Nanobody mutants against a Candidatus Binatus response regulator

The target is a response regulator from Candidatus Binatus sp.: MAVRVLIADSSGITRDTIRSHLECAGCQVVAETVTVAQTIDLVRTTRPDVVTLDIGLRRAQGVDALSLFRTIRRASPATSIVVIGASQSSDNQRIYRRKGALECIAEPLDSFGLKRMWRRLSDTYPELKRSTEAASERRI

The starting nanobody, numbered sequentially along its chain, is: EVQLVESGGGLVQPGRSLTLSCAASGFTIDNYALGWYRQAPGKQRELVAAIDGSGTFYADSVKGRFTISRDNAKNSIYLQMNSLRPEDTALYYCAAQRRGQVDRYWGQGTQVTVSS

The predicted pose of the binder on its target:
């Protein structure tokens, strides 16, 4: 059973990078969103296993990144959240981890950050390890 | 005005190499995420390689064969393509996107044809 992912990010290049990485690893990308409103709506209707959440996501006035994070968790409590773009400060990453983020990846998103995201996802969803073994000739 | 202009495409034999260039004008590339995409006939456009700051990404189909690079002094990005295969035949596009913006800038594309 494929791990279902929603990618929330206003940057098309970043969404395409994440999609390519995760689909190669055996995930199914079920939605991509560029706004806060789209993200809330599609989390409710698609109920993904994982959301990759860009904290710079375009949003309505007055909605901060932590508020969006909490709203996603309330809308789909079983959904894991990987936060993208937390500052390089360890304090910001610590805040999101304390709020229950599966992992925090700094921007710019590079191969190191993608590998860290993969490791956390594969630890959480063991079925991904079988998919990676089947595609072992490719580097991830 | 903002422009991305690709060059370096052509007809090459399988196993050979080609370097694509993308010259940017109207903005400086150092604050942008940059990517090379390709679109083969009848297929969806796909990301081939991306560079943002010092971080790089490659699609699995090109990993180990293609290298993306940038030269901020020349305001240009490059795609070195080695060990070309017929499956690499496509129209190749350069793209640039400033962090926090939805819209991407696109070039017009340069054709790469790999055929004996």

All structures and binding effects here are computed estimates that only experiments could confirm.

1. What does A33I do to the starting design, our first template, in which Ala33 of CDR1 rests against the target's Ile13? Predicted binding is greatly reduced. The mutant has no reliable modelled position on the target. A larger, branched side chain may be hard to accommodate in this particular template, although the contacts do not establish a cause.

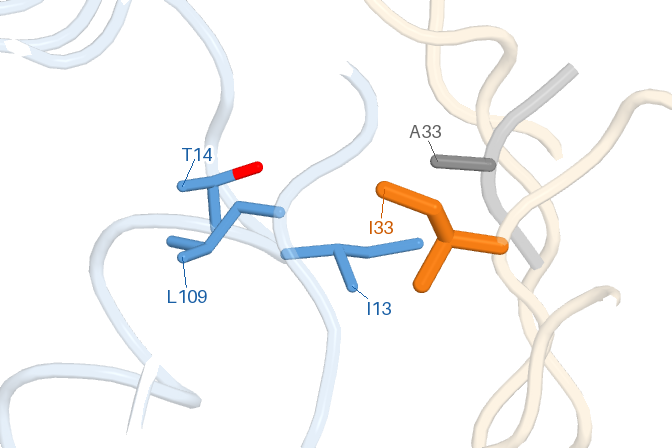
A33I is shown with target Ile13, Thr14 and Leu109, with the old side chain in gray, the new one in orange and target residues in blue. Dashes in these pictures mark polar contacts in a single prediction; the discussion ignores those that don't recur across predictions.

2. In the binder's CDR3, Ala96 grazes target Ile13 and Gly100 grazes target Ser10. How does A96H + G100T fare? The pair is predicted to be very harmful, and no convincing complex emerges. Added bulk or lost glycine flexibility could disturb the loop, but neither substitution can be blamed alone.

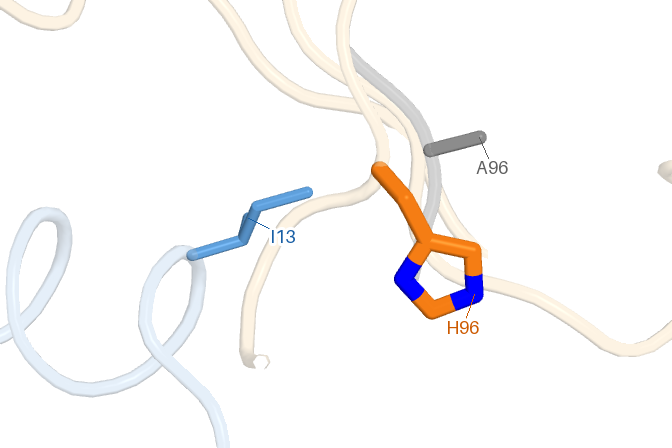
A96H is overlaid on the template's pose beside target Ile13.

3. Gln97 in CDR3 lies against target Ser11 and Ile13, and hydrogen-bonds to Ser11 and the backbone of Gly12 and Ile13. What follows from Q97Y? Predicted binding is sharply reduced, and the binder's placement becomes uncertain. A rigid aromatic ring probably cannot reproduce glutamine's close polar fit at the start of this target helix.

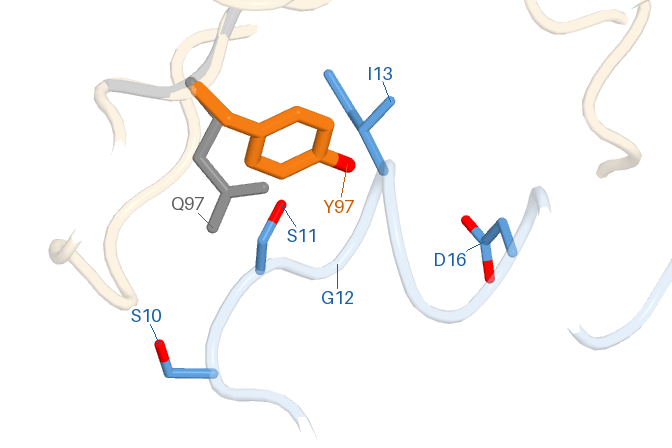
Q97Y is overlaid on the template's pose with target Ser10, Ser11, Gly12, Ile13 and Asp16.

4. What is the effect of R99N, given that Arg99 in CDR3 leans on target Glu107 and forms a salt bridge with it? This substitution is predicted to be very harmful. No dependable bound arrangement is found, plausibly because short, neutral asparagine cannot replace the charge pairing.

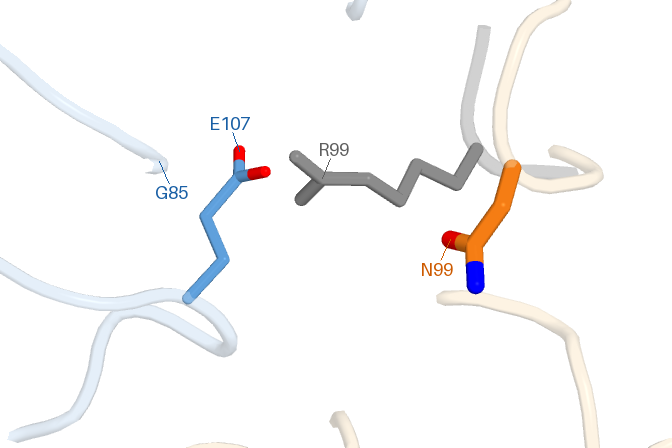
R99N is overlaid on the template's pose near target Gly85 and Glu107.

5. Q97H + R99K replaces both the glutamine that bonds to target Ser11, Gly12 and Ile13 and the arginine paired with target Glu107. What happens? Predicted binding is reduced. The binder sits differently: His97 meets target Gly12 and Asp16 and hydrogen-bonds to the latter, while Lys99 finds no lasting partner. Losing glutamine's bonds may allow the shift, though the two effects are not separated here.

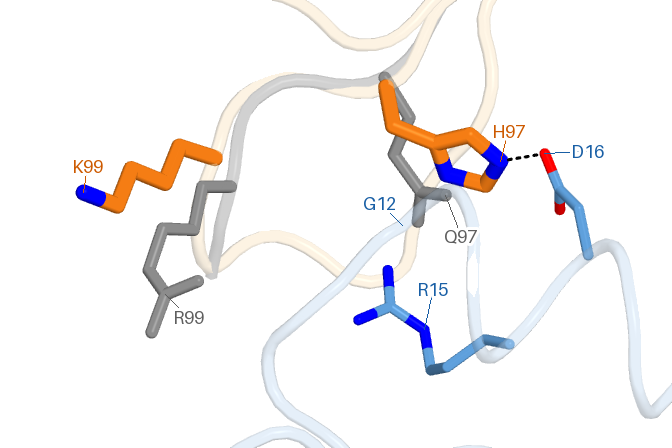
Q97H + R99K is shown with target Gly12, Arg15 and Asp16, with the template overlaid on the mutant's pose.

6. How does Q97D fare, placing an acid where the binder's Gln97 bonds to target Ser11 and the backbone beside it? Predicted binding is improved, and this mutant becomes the template. Asp97 keeps the hydrogen bonds to target Ser11, Gly12 and Ile13. Elsewhere, binder Gly100 gains a backbone hydrogen bond to target Ser10, while binder Asp60 loses contact with target Cys24. The first turn of a helix exposes backbone NH groups and carries a partial positive charge, which probably suits a compact carboxylate.

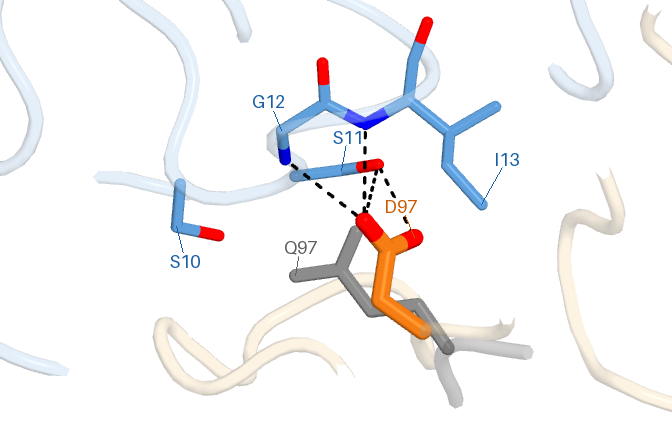
Q97D is shown with target Ser10, Ser11, Gly12 and Ile13.

7. With Asp97 in place, what does R99K alone do at the CDR3 position that pairs with target Glu107? It is predicted to be helpful and is carried forward in the template. Lys99 forms salt bridges with target Asp9, Asp54 and Glu107, and also rests against Asp54. Lysine's small charged tip seems to fit into this acidic cluster better than arginine's broad, flat one.

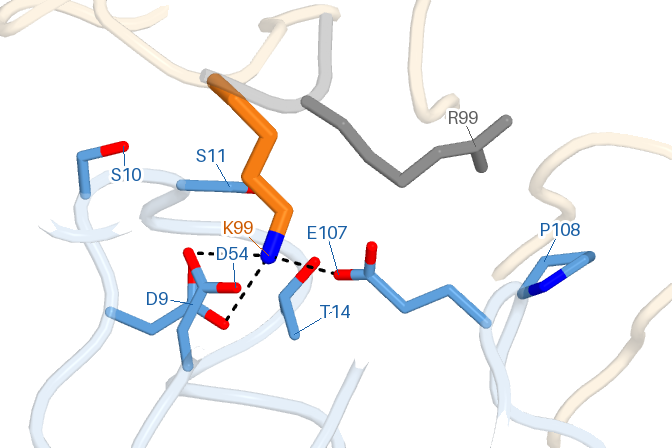
R99K is shown with target residues including Asp9, Asp54 and Glu107.

8. Binder Lys99 now engages those target acids, and the backbone of Gly100 bonds to target Ser10. What comes of K99N + G100E? Predicted binding is greatly reduced. Asn99 only brushes the acids and nearby serines, and Glu100 has just a glancing contact with target Arg59. Removing a positive charge and adding a negative one near an acidic cluster is a likely cause, though each substitution's share is unknown.

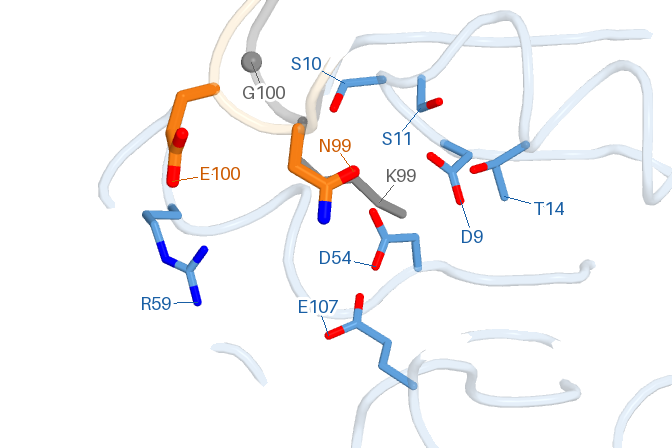
K99N + G100E is shown with target residues including Asp9, Ser10, Asp54, Arg59 and Glu107.

9. What about D97I + R98D, where binder Asp97 hydrogen-bonds to the start of the target helix and Arg98 scarcely reaches target Ser11? The combination is predicted to be very harmful, leaving no trustworthy model of the complex. Isoleucine's side chain cannot accept hydrogen bonds, which may be explanation enough, but the neighboring charge reversal could also contribute.

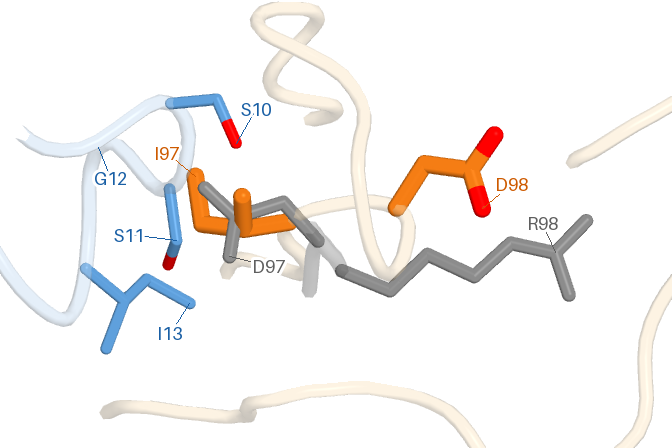
D97I + R98D is overlaid on the template's pose with target Ser10, Ser11, Gly12 and Ile13.

10. Phe57 in CDR2 lies across target Thr17, Ser20, His21 and Leu114. How does F57S compare with the template? Its predicted binding is reduced. Ser57 only skims Thr17 and Leu114, and binder Lys99 loses its close packing with target Asp54. Binder Thr56 gains a backbone-to-backbone hydrogen bond with target Ser111, and binder Val102 meets target Val34, but these apparently cannot make up for the surface the ring covers.

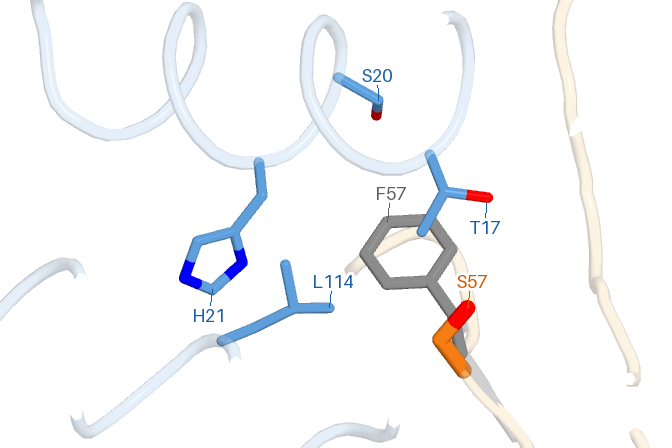
F57S is shown with target Thr17, Ser20, His21 and Leu114.

11. What does D97Y do, exchanging the binder's aspartate at target Ser11, Gly12 and Ile13 for tyrosine? Predicted binding is severely reduced, and the mutant cannot be placed with any certainty. As with Q97Y, the ring is probably too large for a site that favors a compact hydrogen-bond acceptor.

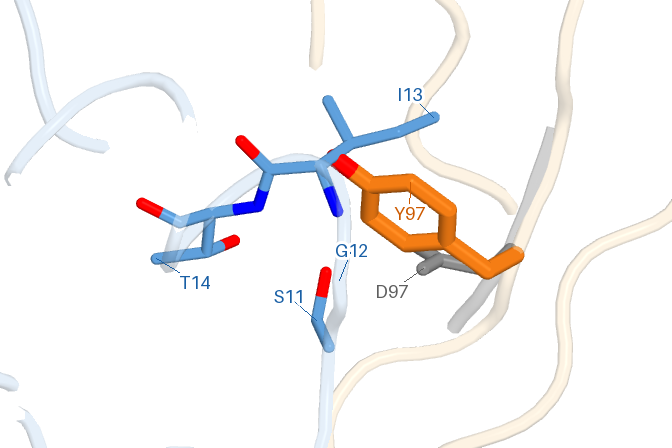
D97Y is overlaid on the template's pose with target Ser11, Gly12, Ile13 and Thr14.

12. K99V puts valine in place of the binder lysine that bridges target Asp9, Asp54 and Glu107. What is the result? The substitution is predicted to be very harmful. No clear binding mode remains, presumably because a short, nonpolar side chain offers the acids neither reach nor countercharge.

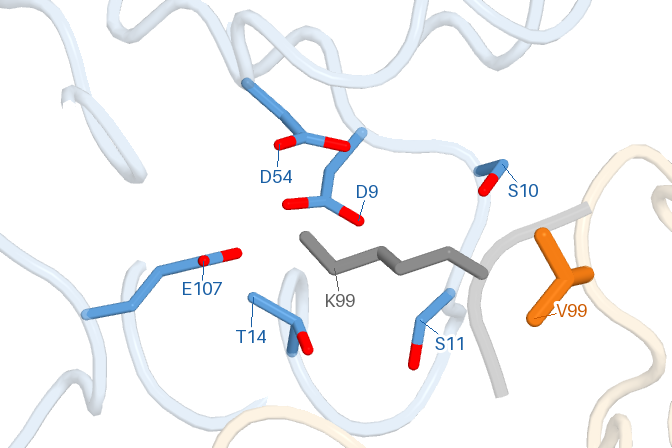
K99V is shown with target Asp9, Ser10, Ser11, Thr14, Asp54 and Glu107.

13. Gly35 in CDR1 and Ala50 in CDR2 both lightly touch target Ile13, and Ala50 also grazes target Thr17. How does G35L + A50M turn out? Predicted binding is greatly reduced, with no credible bound structure. The small residues may leave room for Ile13 that larger ones would take up, although either substitution could be responsible.

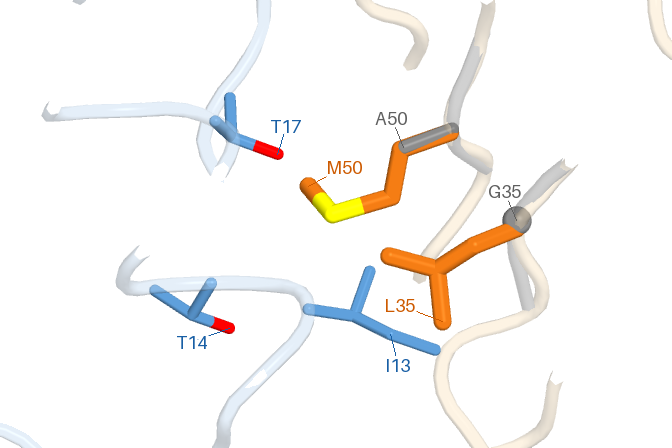
G35L + A50M is overlaid on the template's pose with target Ile13, Thr14 and Thr17.

14. What happens with A33I + S54G, where binder Ala33 contacts target Ile13 and binder Ser54, in CDR2, only brushes target Pro108? The pair is predicted to be helpful, and both substitutions enter the template. Ile33 still lies against Ile13 and Gly54 still hardly reaches Pro108, so the contacts do not explain the gain. The contrast with A33I in the first mutant suggests that context matters: glycine may relax CDR2, or Asp97 and Lys99 may steady the binder enough to accommodate isoleucine.

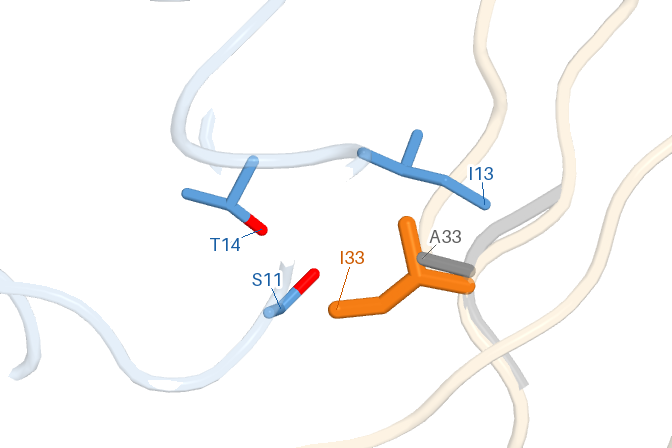
A33I is shown with target Ser11, Ile13 and Thr14.

15. Valine is close to aspartate in size. How does D97V fare where binder Asp97 bonds to target Ser11 and the backbone of Gly12 and Ile13? Predicted binding is sharply reduced, and the binder has no well-defined placement. Compactness alone appears insufficient without oxygen atoms to accept those hydrogen bonds.

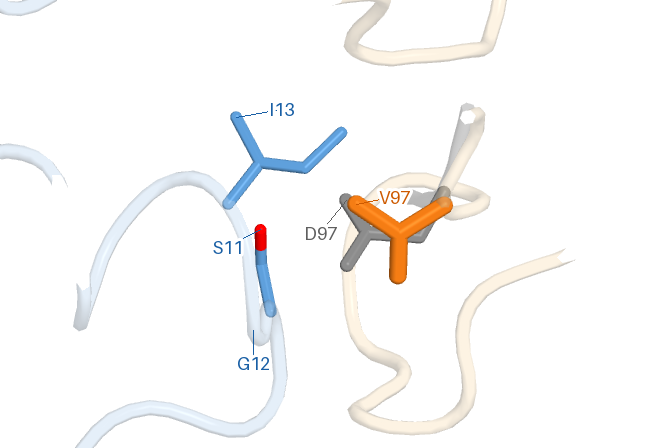
D97V is overlaid on the template's pose with target Ser11, Gly12 and Ile13.

16. In the template's CDR2, Asp52 rests on target Pro108, and Phe57 covers target Thr17, Ser20 and Leu114. What does D52E + F57V do? Predicted binding is essentially unchanged, so the template stays. Glu52 keeps the Pro108 contact but comes near the like charge of target Glu107. Val57 meets target Thr17, Asp110 and Leu114, and the backbones of binder Thr56 and target Ser111 form a hydrogen bond. Valine may preserve nonpolar packing that serine cannot, though opposing effects of the two substitutions could also cancel.

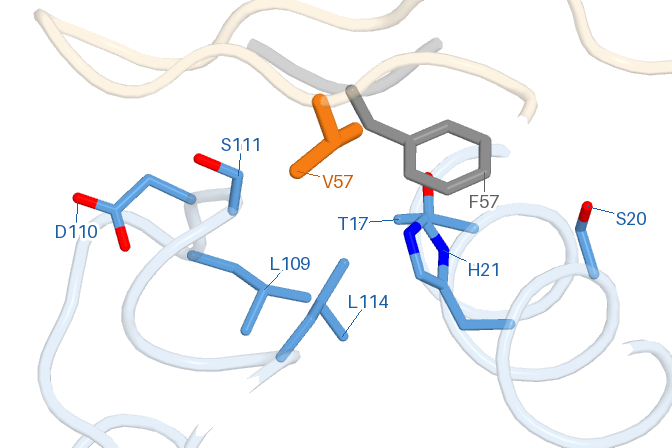
F57V is shown with target residues including Thr17, Ser20, Asp110, Ser111 and Leu114.

The best design of the series carries A33I + S54G + Q97D + R99K. Its interface is modelled with confidence, and its predicted binding is greatly improved over the start. Its sequence is: EVQLVESGGGLVQPGRSLTLSCAASGFTIDNYILGWYRQAPGKQRELVAAIDGGGTFYADSVKGRFTISRDNAKNSIYLQMNSLRPEDTALYYCAADRKGQVDRYWGQGTQVTVSS

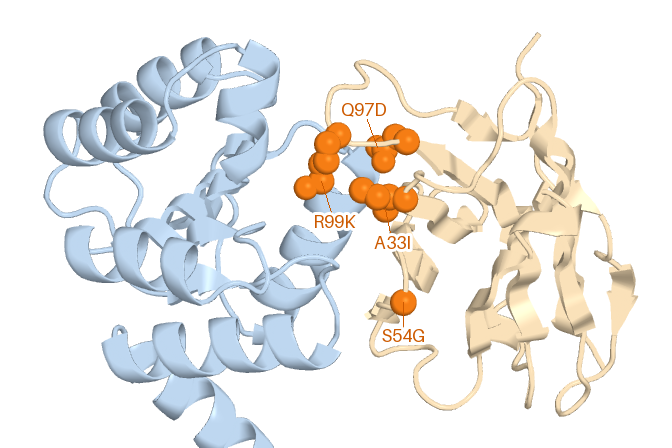
The whole final complex is shown with the target in pale blue, the binder in pale orange and the side chains that differ from the start as orange spheres.

The predictions favor a binder with two oppositely charged anchors in CDR3. Position 97 calls for a compact hydrogen-bond acceptor facing target Ser11 and the backbone of Gly12 and Ile13, with aspartate ahead of glutamine. Position 99 calls for a long, positive side chain, and alongside Asp97, lysine does better than arginine, reaching target Asp9, Asp54 and Glu107 together.

Around these anchors, the favored design packs Ile33 and Arg104 against target Ile13, and engages target Asp16 through Tyr37, Leu47 and a salt bridge from Arg104. Binder Asp52 meets target Pro108, and binder Asp60 again touches target Cys24. Position 57 appears to need a nonpolar side chain over target Thr17 and Leu114: phenylalanine serves, and valine is predicted to be harmless when paired with Glu52. Ile33 is supported only in the company of the binder's Gly54, Asp97 and Lys99.

The predictions disfavor aromatic or nonpolar residues at binder position 97, neutral residues at 99 and serine at 57. They also argue against enlarging the binder's Gly35 and Ala50 together, or its Ala96 and Gly100 together, so a light contact with this target need not mean there is room to fill.